An isoleucine on one of the target's helices lies at the middle of this site, offering a hydrophobic patch among mostly polar and charged neighbours. The target is a nuclear transport factor 2 family protein from Pseudomonadota, possibly just one domain of it, and the binder is an 82-residue minibinder.

Target sequence: MQNLPPVLVAYFDAANTQNVDAFVACFTPDAQVKDENSIHQGHENIAIWNRGVNKKYNCMHVVKSWDQTNGGADAGVEVSGTFPGSPVNLTFRFTLLDDKISALEIG

Starting binder: GLSPAEAVAELFRRKRREYEGKPRFEVDDTEFYYDLRDLLRENGFPGVTLEFLDEAHDLFFDLLDAGASEEEAVRAALERFR

Predicted structure:
């Protein structure tokens, strides 16, 4: 199994330390995050979304598995937080462009 | 129609009611921040940042917790950006 791409290591480190600036820096300027039925496009909206998730759920992420895909990576992630039913296993589907995240779908 | 200040005040009043009607973990601030950012930028604050949105939000609710009226809390939040 190859090492997780460095930008995704940075992504989960920023998510786990609630560093909004570092989190956003992992994305291309026009990147899109699709979380549940919501879409957050661009650095500014992604920052607002990440700040809200941090305050609401205080999540920790443990990557359990991942596979390289044709345009990025799919990661199986155990997410724990203050939400009912924690912990939960979710799939993080990353699309990468120029060593940055251009799209993320969580489900 | 509503003036810009009245539109911001209505946005804060709507958010206050949401907090009063729900457990804390069910309240999602993302749409409020999008709406507040857009209103502020349309009304003289083109450089508003996430930090300013946090400050306005927290000031409003801190003032309400201290006994201020909604009108006073909205005015104080808006003056922070002037």
């Amino acid at each position: 199994m190859q090492n997780l791409p460095p930008v995704l290591v940075a992504y989960f480190d920023a998510a786990n330390t609630q560093n909004v600036d570092a989190f956003v820096a992992c994305f291309t300027p026009d990147a899109q995050v699709k979380d549940e039925n919501s879409i957050h496009q661009g650095h500014e909206n992604i920052a607002i979304w990440n700040r809200g998730v941090n305050k609401k759920y205080n999540c920790m992420h443990v990557v359990k598995s991942w596979d390289q895909t044709n345009g990025g990576a799919d990661a199986g992630v155990e997410v724990s937080g203050t939400f009912p039913g924690s912990p939960v296993n979710l799939t993080f589907r990353f699309t990468l462009l120029d060593d940055k995240i251009s799209a993320l779908e969580i489900g | 129609g509503l003036s810009p200040a009245e539109a911001v005040a209505e946005l804060f009043r709507r958010k206050r009611r949401e907090y009063e009607g729900k457990p804390r973990f069910e309240v999602d601030d993302t749409e409020f921040y999008y709406d507040l950012r857009d209103l502020l930028r349309e009304n003289g604050f083109p450089g508003v940042t996430l930090e300013f949105l946090d400050e306005a939000h927290d000031l409003f609710f801190d003032l309400l917790d201290a006994g201020a009226s909604e009108e006073e809390a909205v005015r104080a939040a808006l003056e922070r950006f002037r």

Every structure and binding change here is computed, with nothing measured at the bench.

That isoleucine is Ile48, and the binder initially covers it with Tyr33 and Tyr34 from helix 2 and Leu50 from helix 3. Tyr34 also hydrogen bonds to the target's His40 and the backbone of Asn45. The binder's Arg37 and Arg41 form salt bridges with target Glu44, its Asp54 pairs with target Arg51, and its loop residue Phe25 makes a backbone hydrogen bond to target Lys56. Each variant is compared with the reference, meaning the best design so far.

## Variant 1: positions 26 and 31

With Glu26→Asp and Glu31→Gln, affinity for the target will probably increase. In the binder's loop, Glu26 only grazes target Lys56, and the shorter Asp makes no lasting contact. Position 31 in helix 2 has no stable partner on the target either way, so the contacts don't explain the gain. Both changes enter the reference.

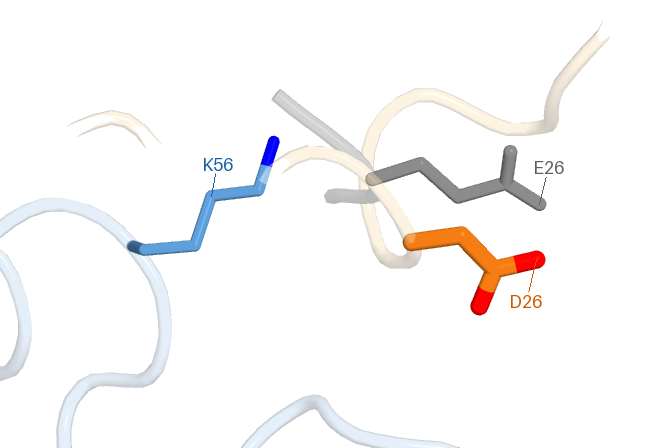
Glu26→Asp near target Lys56, with the old side chain in gray, the new one in orange and the target in blue. These views use one predicted model apiece and draw its polar contacts as dashes; a bond that most other predictions lack is treated as absent in the text.

## Variant 2: positions 28, 34 and 50

According to the structural model, combining Asp28→Glu, Tyr34→Arg and Leu50→Val sharply decreases binding. The complex can't be placed reliably, so only the old contacts are informative. Loop residue Asp28 merely brushes target Ser38, but Tyr34 and Leu50 both cover Ile48. Swapping a ring for a flexible, charged chain while shortening the leucine plausibly leaves that patch poorly covered. The reference stands.

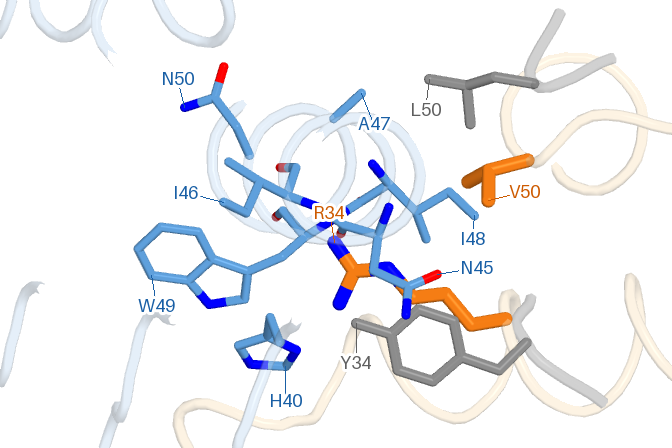
Tyr34→Arg and Leu50→Val laid onto the earlier pose, beside target His40, Asn45, Ala47 and Ile48.

## Variant 3: positions 24 and 41

Our calculations indicate that Arg24→Tyr with Arg41→Asp strongly disfavors complex formation, leaving no trustworthy arrangement. In the reference, loop residue Arg24 bonds to target Lys56 through the backbone, and Arg41 pairs with target Glu44. Asp41 would replace that attraction with two like charges, which is the likelier problem, though it isn't tested alone. Neither change is kept.

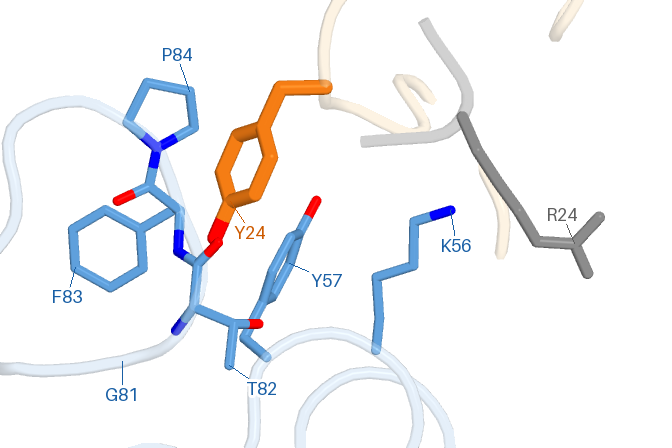
Arg24→Tyr laid onto the earlier pose, near target Lys56, Tyr57, Phe83 and Pro84.

## Variant 4: positions 4 and 25

Given Pro4→Ala and Phe25→Pro, the model expects greatly diminished binding, and it finds no convincing fit. Pro4 in helix 1 has no stable target contact. Phe25, in the current reference, rests against target Tyr57, Phe83 and Pro84 and makes a backbone hydrogen bond to Tyr57. Proline removes the aromatic ring and restricts the backbone, either of which could unsettle the loop. Both changes are dropped.

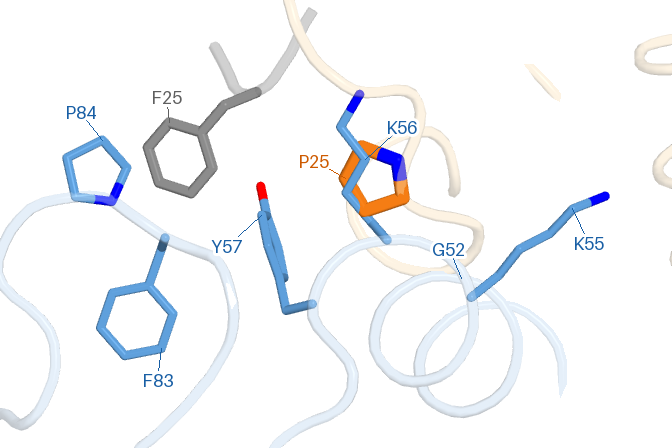
Phe25→Pro laid onto the earlier pose, facing target Lys56, Tyr57, Phe83 and Pro84.

## Variant 5: positions 11, 26 and 29

With Leu11→Val, Asp26→Glu and Asp29→Tyr, engagement with the target likely intensifies a great deal. Position 11 in helix 1 stays out of contact, and the restored Glu26 just skims target Lys56. The conspicuous difference is in helix 2, where Asp29 has no steady partner but Tyr29 lies across target Gly52, Lys55 and Lys56. Glycine leaves room on a helix surface, and lysine stems offer hydrocarbon for a ring to lean on.

Elsewhere, the binder's Thr30 picks up Ile48, and its Tyr33 and His57 reach Lys55. Leu50 lets go of Ala47 and Ile48, and Phe25 loses its bond to Tyr57. I read Tyr29 as the likeliest contributor, but the three changes come together, and all enter the reference.

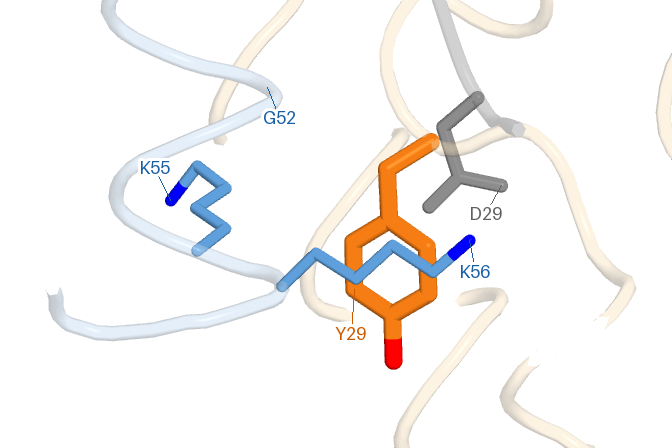
Asp29→Tyr beside target Gly52, Lys55 and Lys56.

## Variant 6: positions 52 and 75

In the event of Phe52→Asp and Arg75→Glu, affinity will probably fall steeply. Neither position, in binder helices 3 and 4 respectively, holds the target before or after. Yet Val27 loses its backbone bond to target Lys56, Thr30 leaves Ile48, and Tyr34 loses its bond to the Asn45 backbone, while Leu50 regains Ala47. The effect looks indirect: replacing a large hydrophobic residue with a charge may disturb how the binder's helices sit together. The reference stays.

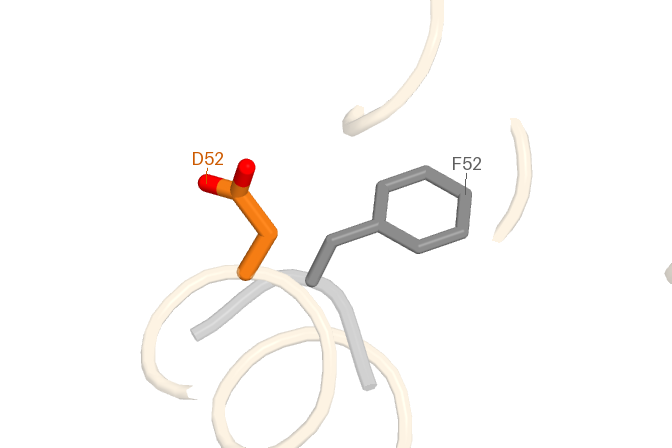
Phe52→Asp, with no target residue close enough to draw.

## Variant 7: positions 25, 30 and 34

The structural model has Phe25→Tyr, Thr30→Asn and Tyr34→Asn greatly decreasing binding, with no dependable binding geometry. In the reference, Phe25 bonds to target Lys56 through the backbone, while Thr30 and Tyr34 both touch Ile48. Asparagine has neither threonine's methyl group nor tyrosine's ring and reach, so the two amides are probably poor partners for an isoleucine. None of these changes is kept.

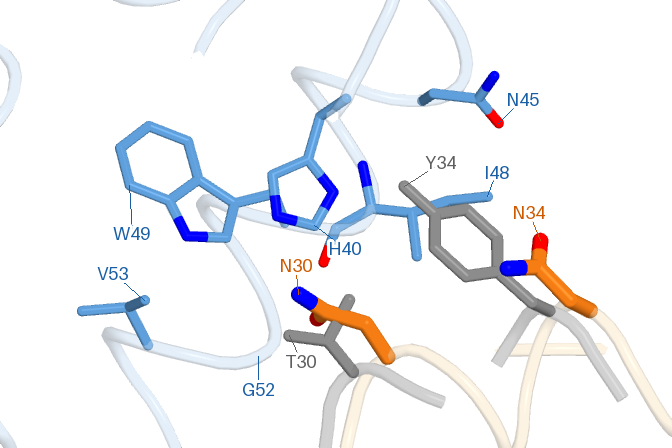
Thr30→Asn and Tyr34→Asn near target His40, Asn45, Ile48 and Trp49.

## Variant 8: positions 34 and 59

By our calculations, Tyr34→Arg with Leu59→Phe heavily disfavors the complex. Position 59 in helix 3 has no stable target contact in either form. Arg34 only brushes target Ile39, His40, Asn45 and Ile48, replacing the tyrosine's close fit and its hydrogen bonds to His40 and Asn45. Arginine has length and hydrogen bond donors, but apparently the wrong shape for this spot. Phe59 could also affect the fold, and both changes are discarded.

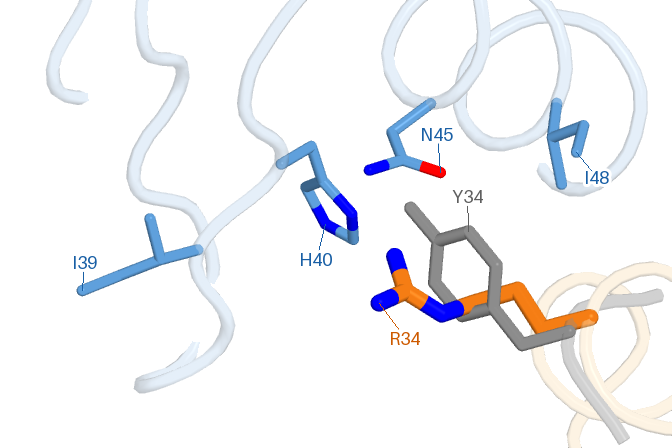
Tyr34→Arg among target Ile39, His40, Asn45 and Ile48.

## Variant 9: positions 27, 39 and 47

Given Val27→Gln, Leu39→Phe and Gly47→Asp, expected binding is much diminished, and the binder's placement becomes uncertain. Only loop residue Val27 has a steady target contact in the reference, a backbone hydrogen bond to Lys56 that glutamine could in principle keep. The contacts therefore explain little. A bulkier residue in helix 2 or the loss of a flexible loop glycine might strain the fold. The reference is unchanged.

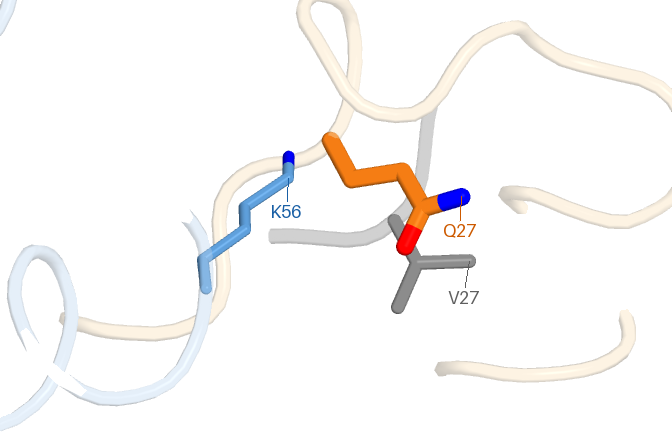
Val27→Gln laid onto the earlier pose, next to target Lys56.

## Variant 10: positions 27, 34 and 58

With Val27→Tyr, Tyr34→Phe and Asp58→Asn, engagement with the target likely fades. Tyr27 keeps the backbone bond to target Lys56. Phe34 still sits against His40, Asn45 and Ile48 but, lacking a hydroxyl, makes neither of the tyrosine's hydrogen bonds. In helix 3, Asn58 turns a salt bridge with Lys55 into a neutral hydrogen bond.

The binder's Asp54 gains a salt bridge to Lys55, while Thr30 loses Ile48 and Tyr33 loses Lys55. The weaker polar contacts at 34 and 58 could both matter, and the variant is set aside.

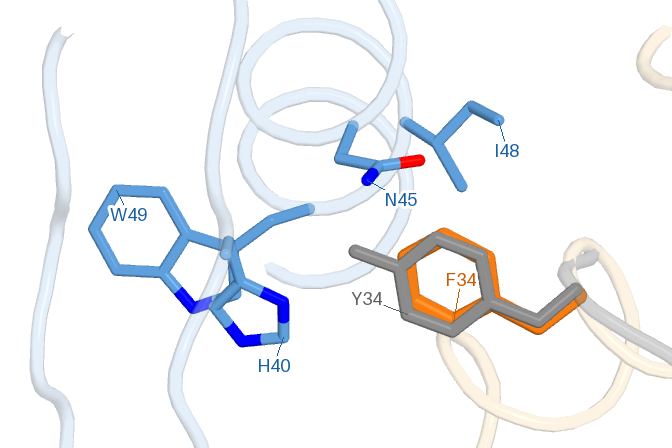
Tyr34→Phe beside target His40, Asn45, Ile48 and Trp49.

## Variant 11: positions 29 and 58

In the event of Tyr29→Asn and Asp58→Ala, affinity will probably drop sharply. No reliable complex emerges. In the reference both residues hold target Lys55, Tyr29 by lying against it and Asp58 by pairing with its charge. A small amide and a methyl group would presumably give up both holds, along with the ring's cover of Gly52 and Lys56. Neither is carried forward.

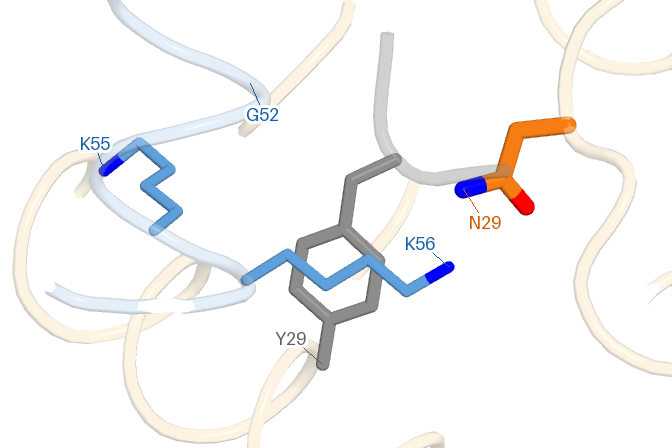
Tyr29→Asn laid onto the earlier pose, facing target Gly52, Lys55 and Lys56.

## Variant 12: positions 25, 30 and 54

According to the model, Phe25→Gln, Thr30→Ser and Asp54→Tyr together cut binding severely, and the docking is unresolved. Gln25 might alter the loop that bonds to target Lys56, Ser30 lacks a methyl group to offer Ile48, and Tyr54 cannot replace the aspartate's salt bridge to Arg51. Any of these could contribute. The reference holds.

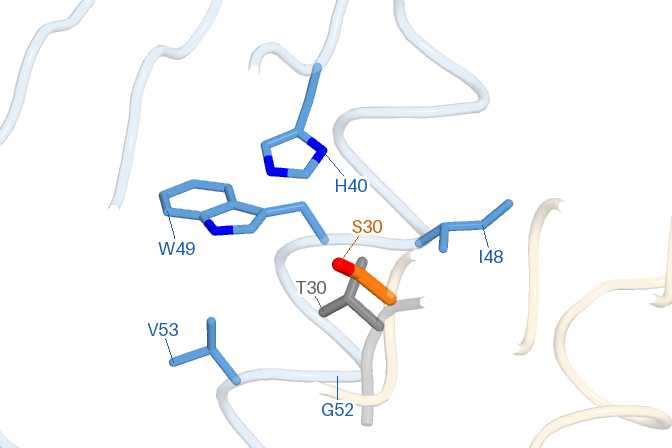
Thr30→Ser laid onto the earlier pose, near target His40, Ile48 and Trp49.

## Variant 13: positions 57 and 73

Our calculations indicate that His57→Phe with Ala73→Leu favors complex formation. In binder helix 3, Phe57 leans on target Lys55 as the histidine does, though Tyr33 loses touch with that lysine. The more hydrophobic ring may suit the lysine's stem better. Leu73 in helix 4, like the alanine, has no steady target contact, but it might help the binder's own packing. Their shares can't be separated, and both enter the reference.

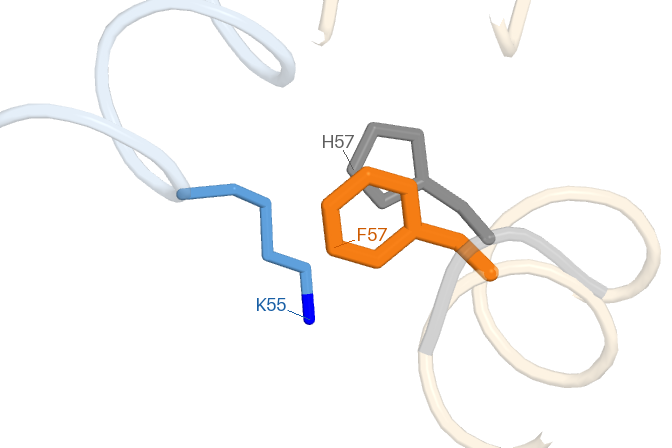
His57→Phe against target Lys55.

## Variant 14: positions 25, 26 and 53

Given Phe25→Trp, Glu26→Asp and Leu53→Tyr, the model expects diminished binding. Trp25 keeps the backbone bond to target Lys56 and adds contact with Tyr57, Thr82, Phe83 and Pro84. Asp26 grazes Lys56 just as Glu26 does, and in helix 3, Tyr53 loses the leucine's faint touch on Ile48. These contacts don't readily explain the decline, but they show that touching more of the target need not improve a prediction. The changes are left behind.

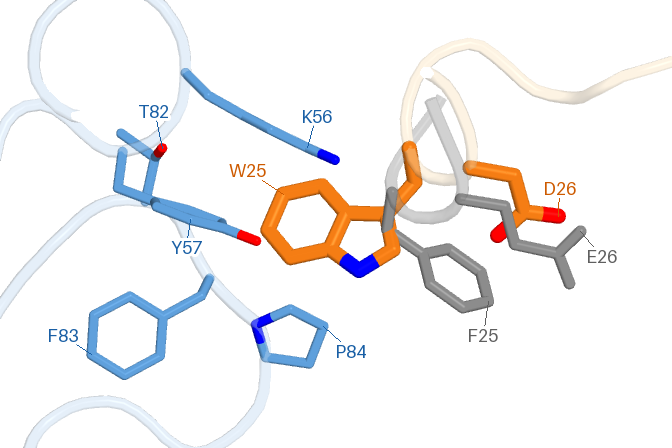
Phe25→Trp and Glu26→Asp near target Lys56, Tyr57, Thr82, Phe83 and Pro84.

## Variant 15: positions 29, 34 and 58

With Tyr29→Leu, Tyr34→Phe and Asp58→Phe, engagement likely fades drastically, and the model settles on no credible arrangement. Leu29 lacks the flat ring that covers target Gly52, Phe34 lacks the hydroxyl for His40 and Asn45, and Phe58 has no charge for Lys55. Hydrophobic bulk alone seems a poor substitute for these specific matches. The reference remains.

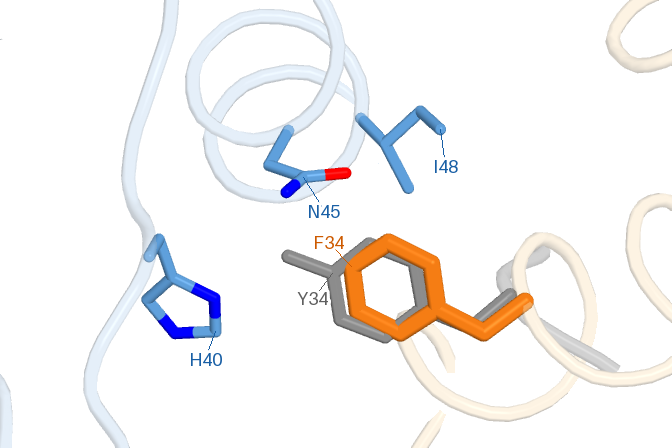
Tyr34→Phe beside target His40, Asn45 and Ile48.

## Variant 16: positions 29 and 30

In the event of Tyr29→Gln and Thr30→Asn, affinity will probably decrease by a wide margin. Gln29 still touches target Lys56 but gives up Gly52 and Lys55, while Asn30 shifts from Ile48 to Trp49. The two polar side chains appear to fit the target's helix less well than a ring and a methyl group. Neither is kept.

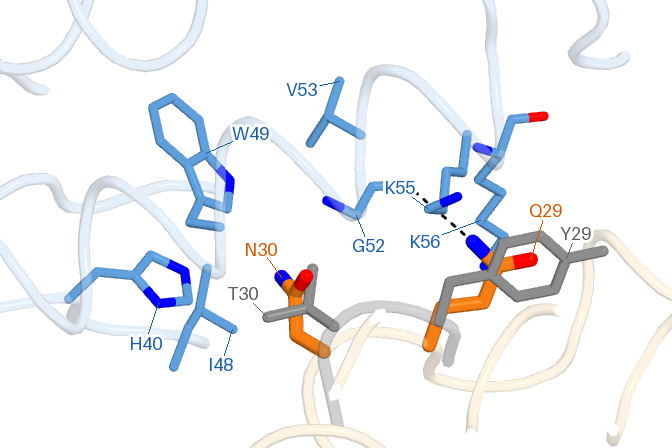
Tyr29→Gln and Thr30→Asn near target Ile48, Trp49, Gly52, Lys55 and Lys56.

## The resulting design and the target's preferences

The best design is variant 13, which differs from the start by Leu11→Val, Asp29→Tyr, Glu31→Gln, His57→Phe and Ala73→Leu. Its predicted binding is far better than the starting binder's, and its interface is modelled with confidence.

Final binder: GLSPAEAVAEVFRRKRREYEGKPRFEVDYTQFYYDLRDLLRENGFPGVTLEFLDEAFDLFFDLLDAGASEEELVRAALERFR

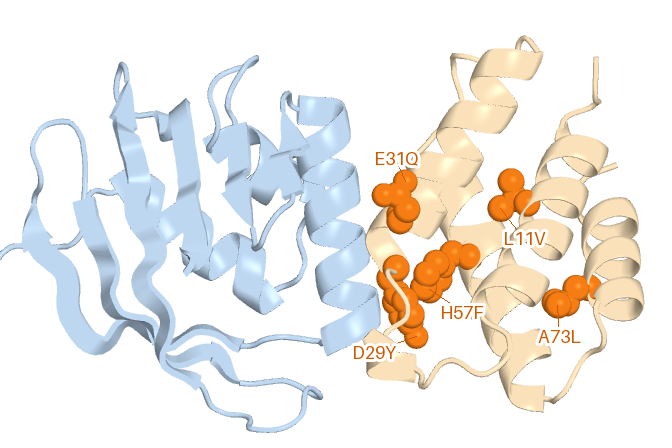
The whole final complex, with the target in pale blue, the binder in pale orange and the side chains that differ from the start as orange spheres.

The predictions favor a binder whose helix 2 covers target Ile48 with Thr30, Tyr33 and Tyr34. Position 34 seems to need both a ring and a hydroxyl, which bonds to His40 and Asn45. They also favor aromatic rings by the target's lysines, with Tyr29 over Gly52, Lys55 and Lys56, and Phe57 against Lys55.

Around these, the favored design matches charges: binder Arg37 and Arg41 to target Glu44, Asp54 to Arg51, and Asp58 to Lys55. Leu50 supplies hydrophobic contact with target Val20 and Arg51, and the loop holds Lys56 through backbone bonds at Phe25 and Val27.

The models argue against amides at binder positions 29, 30 and 34, against replacing Phe25, and against removing or reversing the paired charges. They also suggest care with residues that may support the fold, such as Phe52. Since every variant combines changes, these preferences are inferences, best supported at positions 29, 30 and 34, where lost contacts accompany repeated predicted declines.